# Substitutions in a nanobody designed against Cas2

The target is the CRISPR-associated endoribonuclease Cas2 from Myxococcota, a member of a family that helps microbes acquire new CRISPR spacers. The site consists largely of β-strands, with adjoining loops, and presents both hydrophobic and polar side chains.

Target sequence: MRRHYLVTYDISNDLRLRRVHAIVRDFGQAVQYSVFLARLNEAQRAELRRQLSQVIHHEEDQVLLFDLGLVHGVHEIELPRHEAIGRAIDSDTRRVVVI

The binder is a 123-residue nanobody with this starting sequence: QVQLVESGGGLVQAGGSLRLSCAASGAVSELNFMTWFRQAPGKEREFVAAVTMSDGSTTYLPSVKGRFTISRDNAKNTVYLQMSSLKPEDTAVYYCGGFIIRRRPGIRLIYYWGQGTQVTVSS

This is the structural model for those sequences.
Amino acid sequence: MRRHYLVTYDISNDLRLRRVHAIVRDFGQAVQYSVFLARLNEAQRAELRRQLSQVIHHEEDQVLLFDLGLVHGVHEIELPRHEAIGRAIDSDTRRVVVI
Amino acid sequence: QVQLVESGGGLVQAGGSLRLSCAASGAVSELNFMTWFRQAPGKEREFVAAVTMSDGSTTYLPSVKGRFTISRDNAKNTVYLQMSSLKPEDTAVYYCGGFIIRRRPGIRLIYYWGQGTQVTVSS
């Protein structure tokens, strides 16, 4: 019961950035700078959220977990279901799922 | 908008090789990275490989590292997955994915999937 998540982050302080990177690296693999791919069940997702919440600045930093789902065929998916830790996506984005 | 079409799947004996292709069309210059995922019957979808479009850097599922190579042909807007030393465990439908990440005003993710191509590795 694991799902794929694309984890992106924007951390405004170098020390916190290194701590966030170390946490996310334990859960997934880097795809590019500040973007990780993780395969998580619900317990693992909750643990990642808990660890990140303890180290980020909740007004300045942003971590997004995009649920990639099990979509088959040729589909365009814009702003998939996601959860935000810290600063939320702007109100004019298409869709936000806050947990 | 981006459209992705996979090809190159088929039946191959264990130890053999295949090359998968993913042809991208449409707004391809906006793609940040492209991926291969796979899904075997009754199993969860699994990341296989990714390539960053700007610098060509690559990432692999540990179990395929050293056997699979992801690459891009910029002139053809095509990403390849060269698979060698294939095992029955590699049998799956392979899906190409394309990802656009926009960071302003806030982070946005747009992604596309192809329809998949079947790879079957016989023992």

Numbering is sequential along each chain, not by an antibody scheme. All structures are computed, and each change in binding reflects how a variant's predicted interface is rated, not a measurement. Each round modifies the incumbent, the best design so far, and is compared with it.

## Histidine in place of Ile101

Ile101, in the binder's CDR3, rests against target Val35. With histidine applied, binding is predicted to be reduced, and isoleucine stays. The variant cannot be placed confidently on the target; a polar ring is probably a poor partner for valine.

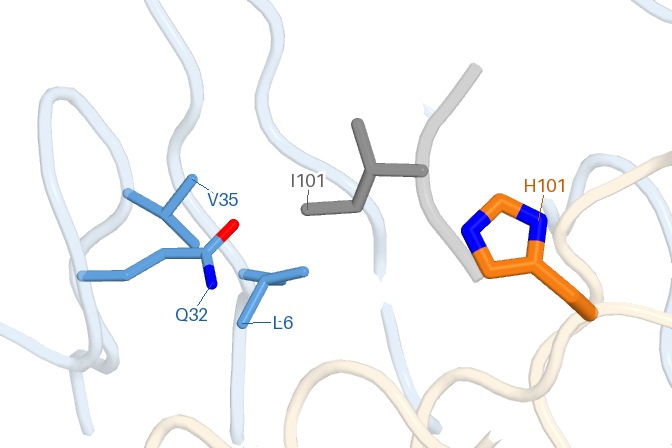
Histidine (orange) replaces Ile101 (gray) near target Leu6, Gln32 and Val35 (blue), with the variant laid onto the earlier pose. Each close-up shows one of several predicted models, with close polar atoms joined by dashes; the discussion ignores those that don't recur across predictions.

## Lysine in place of Tyr111

Tyr111, also in CDR3, lies against target Leu68, Ile77 and Pro80. As modelled, lysine is a loss for binding and is discarded. No reliable pose emerges, perhaps because a charge is costly among these nonpolar side chains.

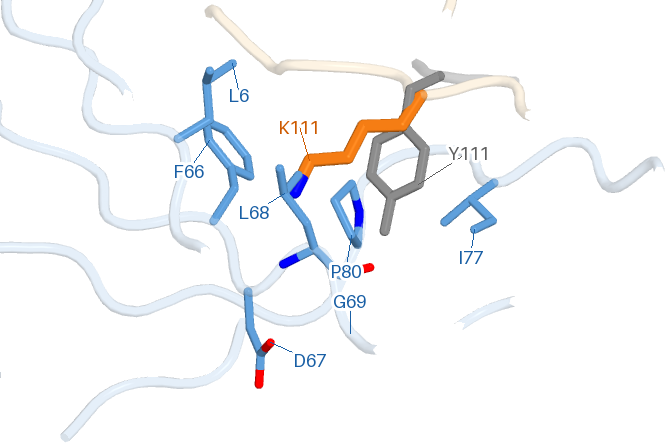
Lysine replaces Tyr111, overlaid on the earlier pose near target Leu68, Ile77 and Pro80.

## Leucine in place of Ile101

Leucine, an isomer, replaces the isoleucine that meets target Val35. On this prediction, it would make binding stronger, and the variant becomes the incumbent. Leu101 only grazes target Thr8 and Val35, but binder Arg103 gains a hydrogen bond to Thr8. The benefit may be indirect, with leucine staying nonpolar while letting the loop settle differently.

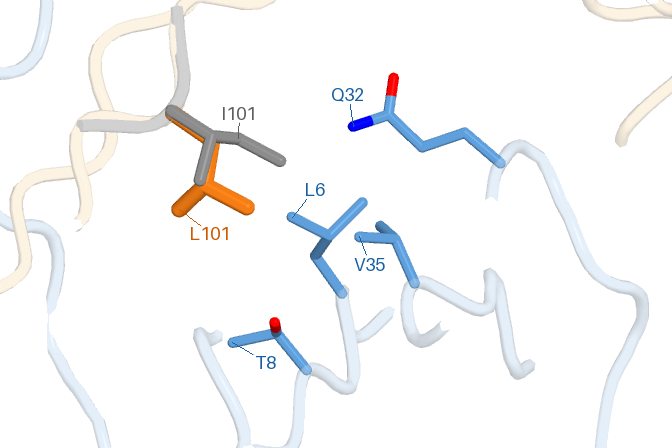
Leucine replaces Ile101 near target Leu6, Thr8, Gln32 and Val35.

## Glycine in place of Thr35

The binder's Thr35, in CDR1, just brushes target Leu37. With glycine applied, predicted binding is greatly reduced, so threonine remains. The pose becomes uncertain. So light a contact hardly explains the loss; threonine may instead support the nanobody's own structure.

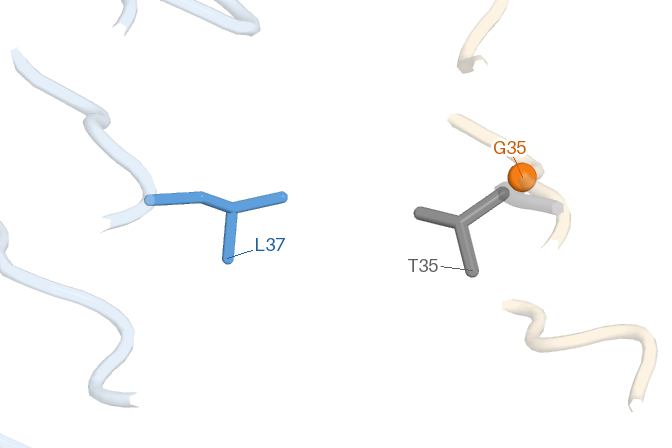
Glycine replaces Thr35 beside target Leu37.

## Histidine in place of Tyr111

In the incumbent, Tyr111 contacts target Leu68, Ile77 and Pro80 and hydrogen-bonds to the Leu68 backbone. In the model's view, histidine is a loss for binding, and it is dropped. There is no dependable pose to inspect, but the more polar ring plausibly suits this hydrophobic patch less well.

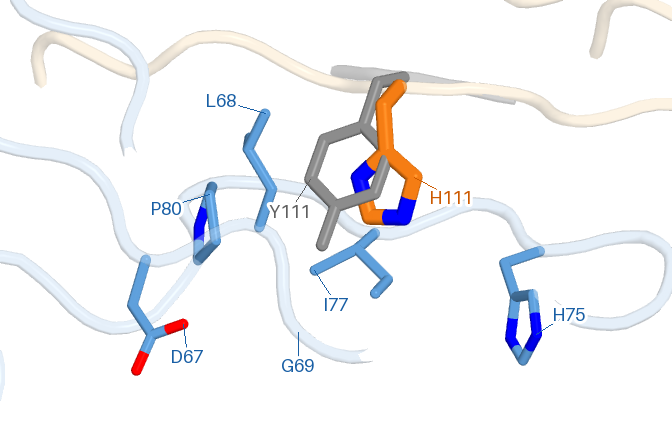
Histidine replaces Tyr111, overlaid on the earlier pose near target Leu68, Ile77 and Pro80.

## Valine in place of Leu109, asparagine in place of Tyr111

Leu109, in CDR3, sits against target Leu6, Phe66 and Pro80 and forms a backbone hydrogen bond with Leu79, while Tyr111 covers the neighbouring patch. On this prediction, the pair would make binding much weaker, and neither is kept. The complex is not confidently modelled. Shortening one side chain or making the other polar could each be responsible.

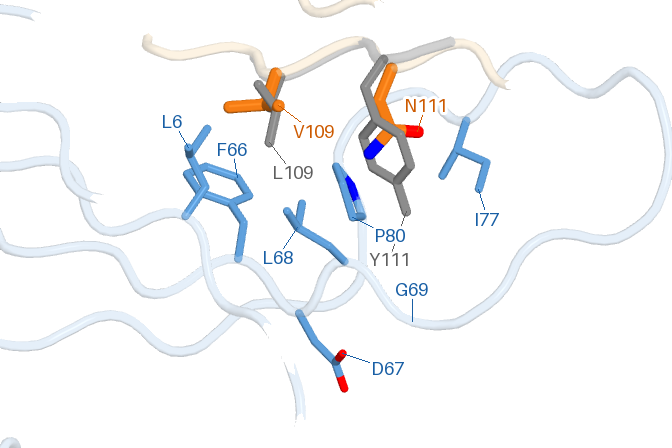
Valine and asparagine replace Leu109 and Tyr111 near target Leu6, Phe66, Leu68, Ile77 and Pro80.

## Glycine in place of Pro105

Pro105, in CDR3, makes only glancing contact with target Asp90. With glycine applied, binding is expected to be roughly maintained, and the incumbent stands. Gly105 has no steady partner, while binder Glu44 loses a salt bridge with target Arg2 and gains contact with Met1. The proline seems to contribute little.

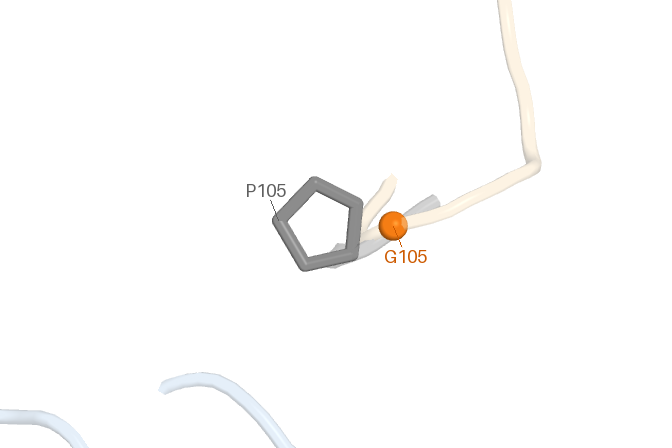
Glycine replaces Pro105, with no target residue close enough to be drawn.

## Alanine in place of Gly106, glutamate in place of Leu109

Gly106, in CDR3, has no lasting target contact, whereas Leu109 meets target Leu6, Phe66 and Pro80. As modelled, the pair is a large loss for binding and is rejected. No trustworthy pose results. A carboxylate among hydrophobic residues is the likelier cause, although alanine could also restrict the loop.

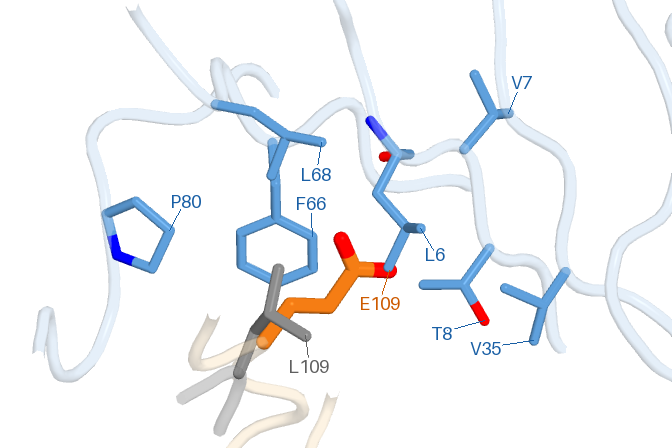
Glutamate replaces Leu109, overlaid on the earlier pose near target Leu6, Phe66 and Pro80.

## Tyrosine in place of Arg103

Arg103, in CDR3, hydrogen-bonds to target Thr8 and Ser34. On this prediction, tyrosine would make binding weaker, so arginine is retained. The variant's placement is uncertain. A rigid phenol probably cannot reproduce the bonds of a long, flexible side chain with several donors.

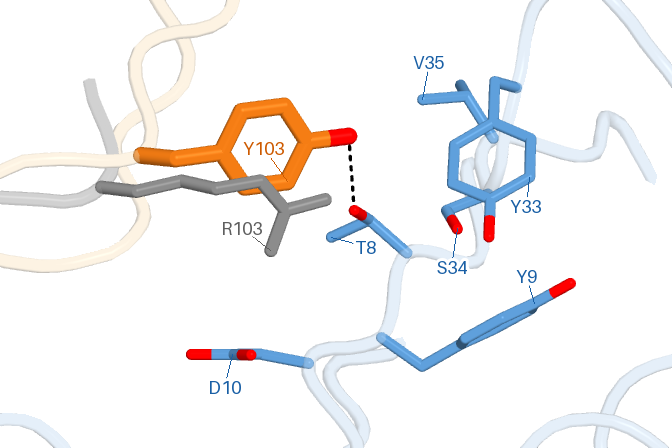
Tyrosine replaces Arg103 near target Thr8, Asp10 and Ser34.

## Lysine in place of Tyr111, with Leu101 present

The tyrosine replaced here covers target Leu68, Ile77 and Pro80 and bonds to the Leu68 backbone. With lysine applied, computed binding is greatly reduced, and the incumbent holds. Again no pose is convincing, consistent with this patch disfavouring charge.

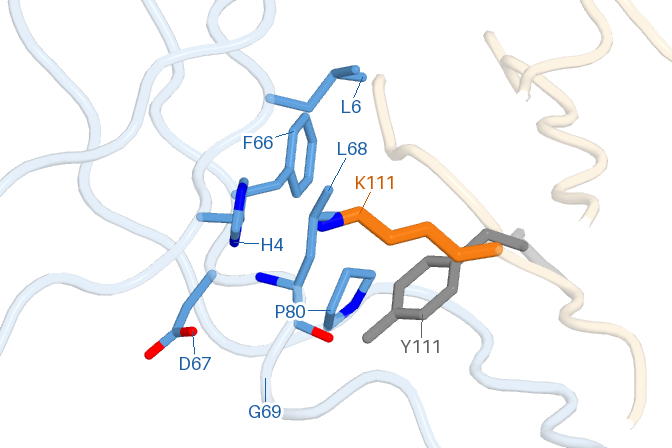
Lysine replaces Tyr111, overlaid on the earlier pose near target Phe66, Leu68 and Pro80.

## Glycine in place of Arg103, phenylalanine in place of Tyr112

Arg103 bonds to target Thr8 and Ser34, and Tyr112, in CDR3, leans on target Glu76. In the model's view, the pair is a loss for binding, and both are set aside. The pose is unresolved. Glycine cannot supply arginine's side-chain bonds, but the missing tyrosine hydroxyl may also matter.

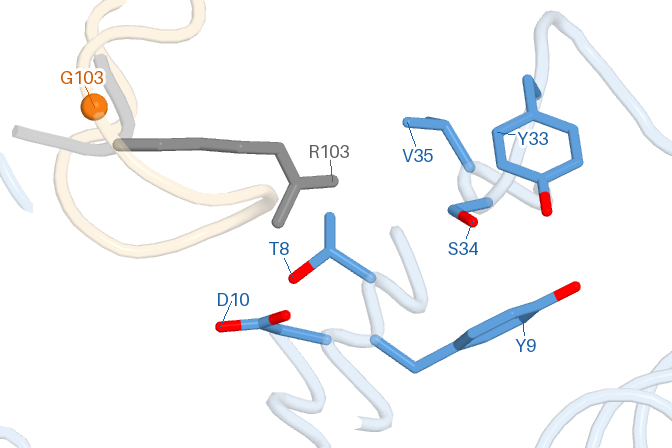
Glycine replaces Arg103 near target Thr8, Asp10 and Ser34.

## Leucine in place of Ile107, aspartate in place of Tyr111

Ile107, in CDR3, contacts target Leu64 and Phe66, and Tyr111 lies on Leu68, Ile77 and Pro80. On this prediction, the pair would make binding much weaker, and it is not adopted. No confident arrangement is found. Aspartate's charge is a plausible cause, but leucine's share cannot be separated.

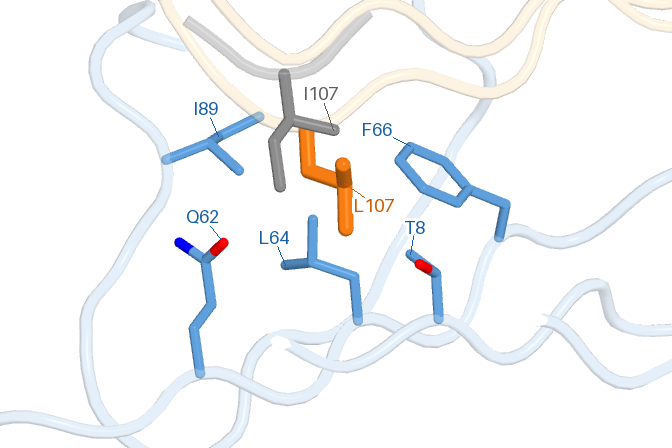
Leucine replaces Ile107, overlaid on the earlier pose near target Leu64, Phe66 and Ile89.

## Methionine in place of Phe33

The binder's Phe33, in CDR1, nestles against target Leu6, Val31, Gln32 and Val35. With methionine applied, predicted binding is greatly reduced, and phenylalanine stays. The variant finds no secure pose. Since both residues are hydrophobic, the ring's breadth and rigidity probably matter.

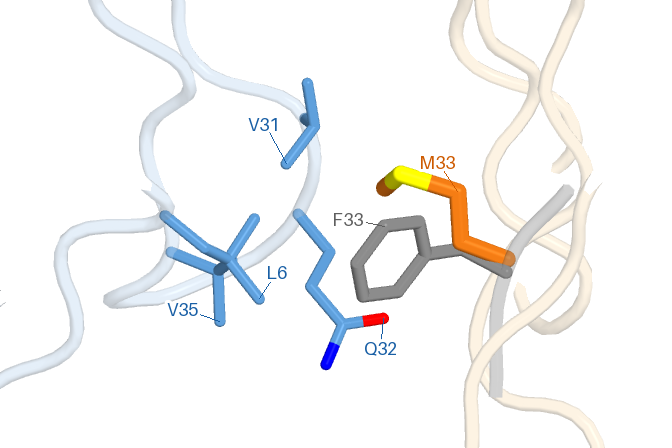
Methionine replaces Phe33 near target Leu6, Val31, Gln32 and Val35.

## Glycine in place of Pro105, valine in place of Ile107

Pro105 skims target Asp90, and Ile107 rests on target Leu64 and Phe66. As modelled, the pair is a gain for binding, and both join Leu101 in the new incumbent.

Val107 keeps the isoleucine's partners, and Gly105 has no steady contact. Binder Leu101 now sits firmly against target Val35, while Leu109 loses contact with target Leu6. Glycine alone made little difference, so the gain probably comes from the smaller valine or from the combination, perhaps by letting the loop reseat.

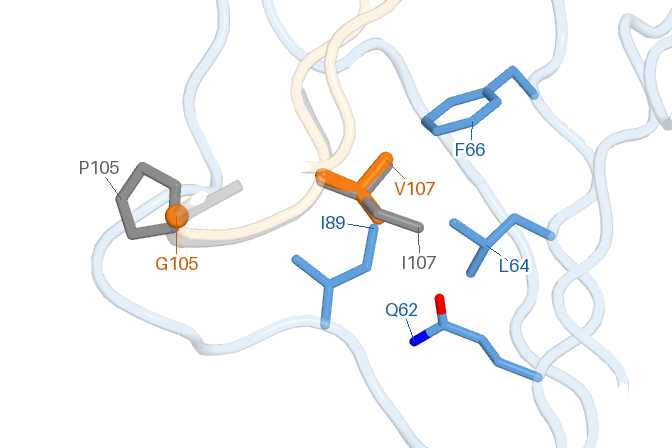
Valine and glycine replace Ile107 and Pro105, shown with target Gln62, Leu64, Phe66 and Ile89.

## Histidine in place of Tyr111, with Gly105 and Val107 present

Tyr111 still contacts target Leu68, Ile77 and Pro80, and now forms a backbone hydrogen bond with Ile77. On this prediction, histidine would make binding weaker, so tyrosine remains.

His111 preserves these contacts, but others shift. Binder Glu46 loses its salt bridge with target Arg39, and Phe47 its backbone bond to target His4. Binder Asn32, Glu44 and Arg45 gain contacts with target Gln32, Arg39 and Val71, respectively. Either this rearrangement or histidine's polarity could account for the loss.

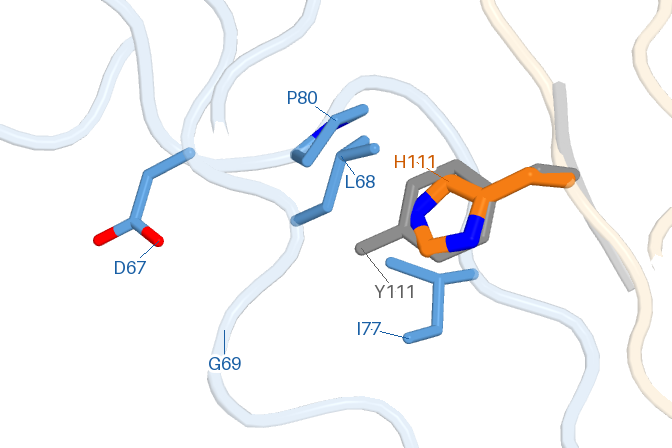
Histidine replaces Tyr111 near target Leu68, Ile77 and Pro80.

## Valine in place of Tyr111

Valine replaces the ring that lies on target Leu68, Ile77 and Pro80. With this substitution applied, binding is predicted to be enhanced, and the variant becomes the incumbent.

Val111 gives up the side-chain packing but keeps the backbone bond with Ile77, so added contact does not explain the gain. Valine favours an extended backbone and may steady the pairing with the target strand, without bringing the polarity of lysine or histidine.

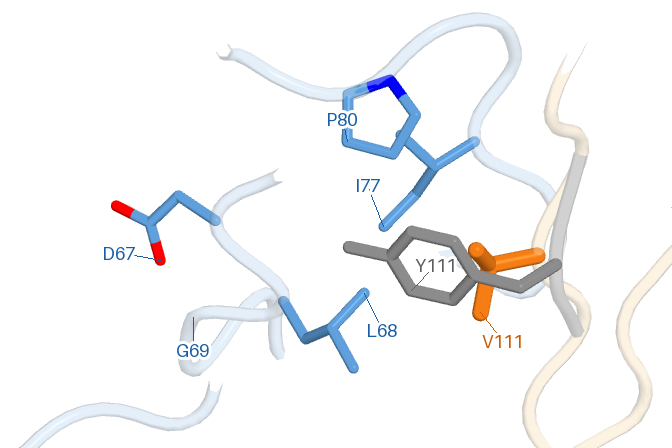
Valine replaces Tyr111 near target Leu68, Ile77 and Pro80.

## Asparagine in place of Thr59

Thr59, in CDR2, touches target Gln29 and hydrogen-bonds to the Ala30 backbone. In the model's view, asparagine makes little difference to binding, and threonine is kept.

Asn59 contacts target Ala30 and Val31 and bonds to the Val31 backbone instead. Other contacts are traded too: binder Phe37 moves from target His4 to Leu37, for example, and Phe33 leaves target Leu6. Either small polar residue seems able to engage this strand.

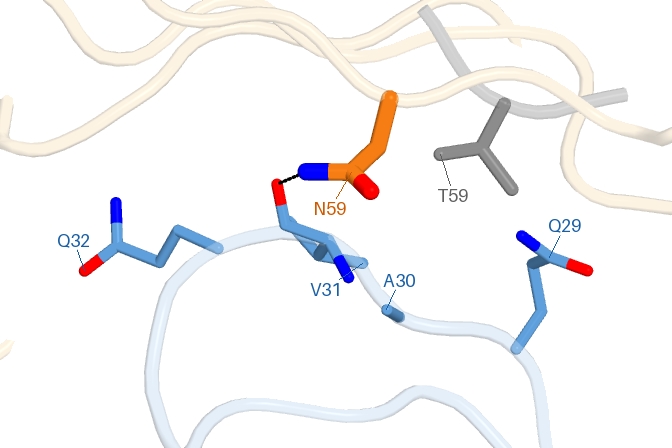
Asparagine replaces Thr59 near target Gln29, Ala30, Val31 and Gln32.

## Valine in place of Leu109

In the incumbent, Leu109 meets target Leu6, Phe66 and Pro80 and pairs with the Leu79 backbone. On this prediction, valine would make binding much weaker, so leucine stays.

Val109 retains the same partners, while binder Arg103 loses its bond to target Thr8. These contacts only partly explain so large a loss; the shorter side chain may fill the space less well and displace the loop.

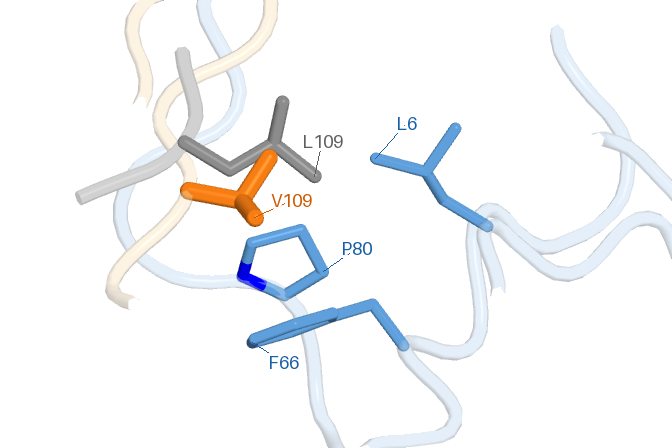
Valine replaces Leu109 near target Leu6, Phe66 and Pro80.

## The resulting design

The best design overall carries Leu101, Gly105, Val107 and Val111, all in CDR3. It is predicted to bind far better than the starting nanobody, with moderate confidence in its interface.

Final sequence: QVQLVESGGGLVQAGGSLRLSCAASGAVSELNFMTWFRQAPGKEREFVAAVTMSDGSTTYLPSVKGRFTISRDNAKNTVYLQMSSLKPEDTAVYYCGGFILRRRGGVRLIVYWGQGTQVTVSS

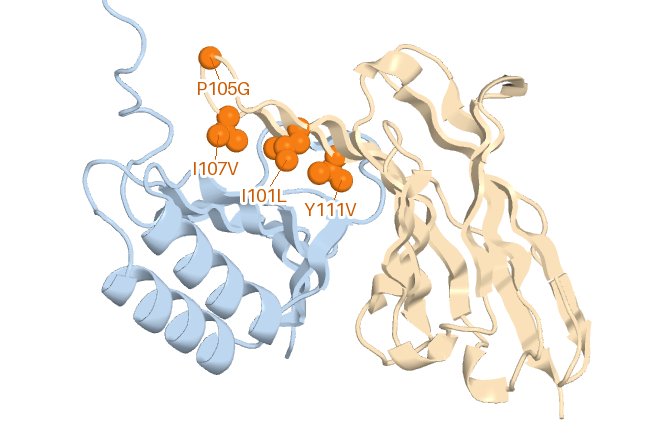
The final complex shows the target in pale blue, the binder in pale orange and the substituted side chains as orange spheres.

## What the target wants from a binder

The predictions favor a hydrophobic centre flanked by backbone hydrogen bonds. In the centre, they prefer the binder's aromatic Phe33 against target Leu6, Val31 and Val35, and the full length of Leu109 against target Leu6, Phe66 and Pro80. Leucine suits binder position 101, beside target Val35, and valine suits 107, over target Leu64 and Phe66, at least alongside Gly105. Arg103 supplies a hydrogen bond to target Thr8.

On one flank, binder residues 109, 111 and 113 pair with the backbone of target Leu79, Ile77 and His75, and a small, nonpolar valine is preferred at 111. On the other, binder position 59 accepts threonine or asparagine. Binder Phe99 and framework residues Glu44, Arg45 and Phe47 also contact the target, but their requirements are untested.

The predictions disfavor charged or strongly polar side chains at binder position 111, histidine at 101, methionine at 33 and glycine at 35. They also argue against replacing Arg103 or shortening Leu109, even though valine there appears to touch the same target residues.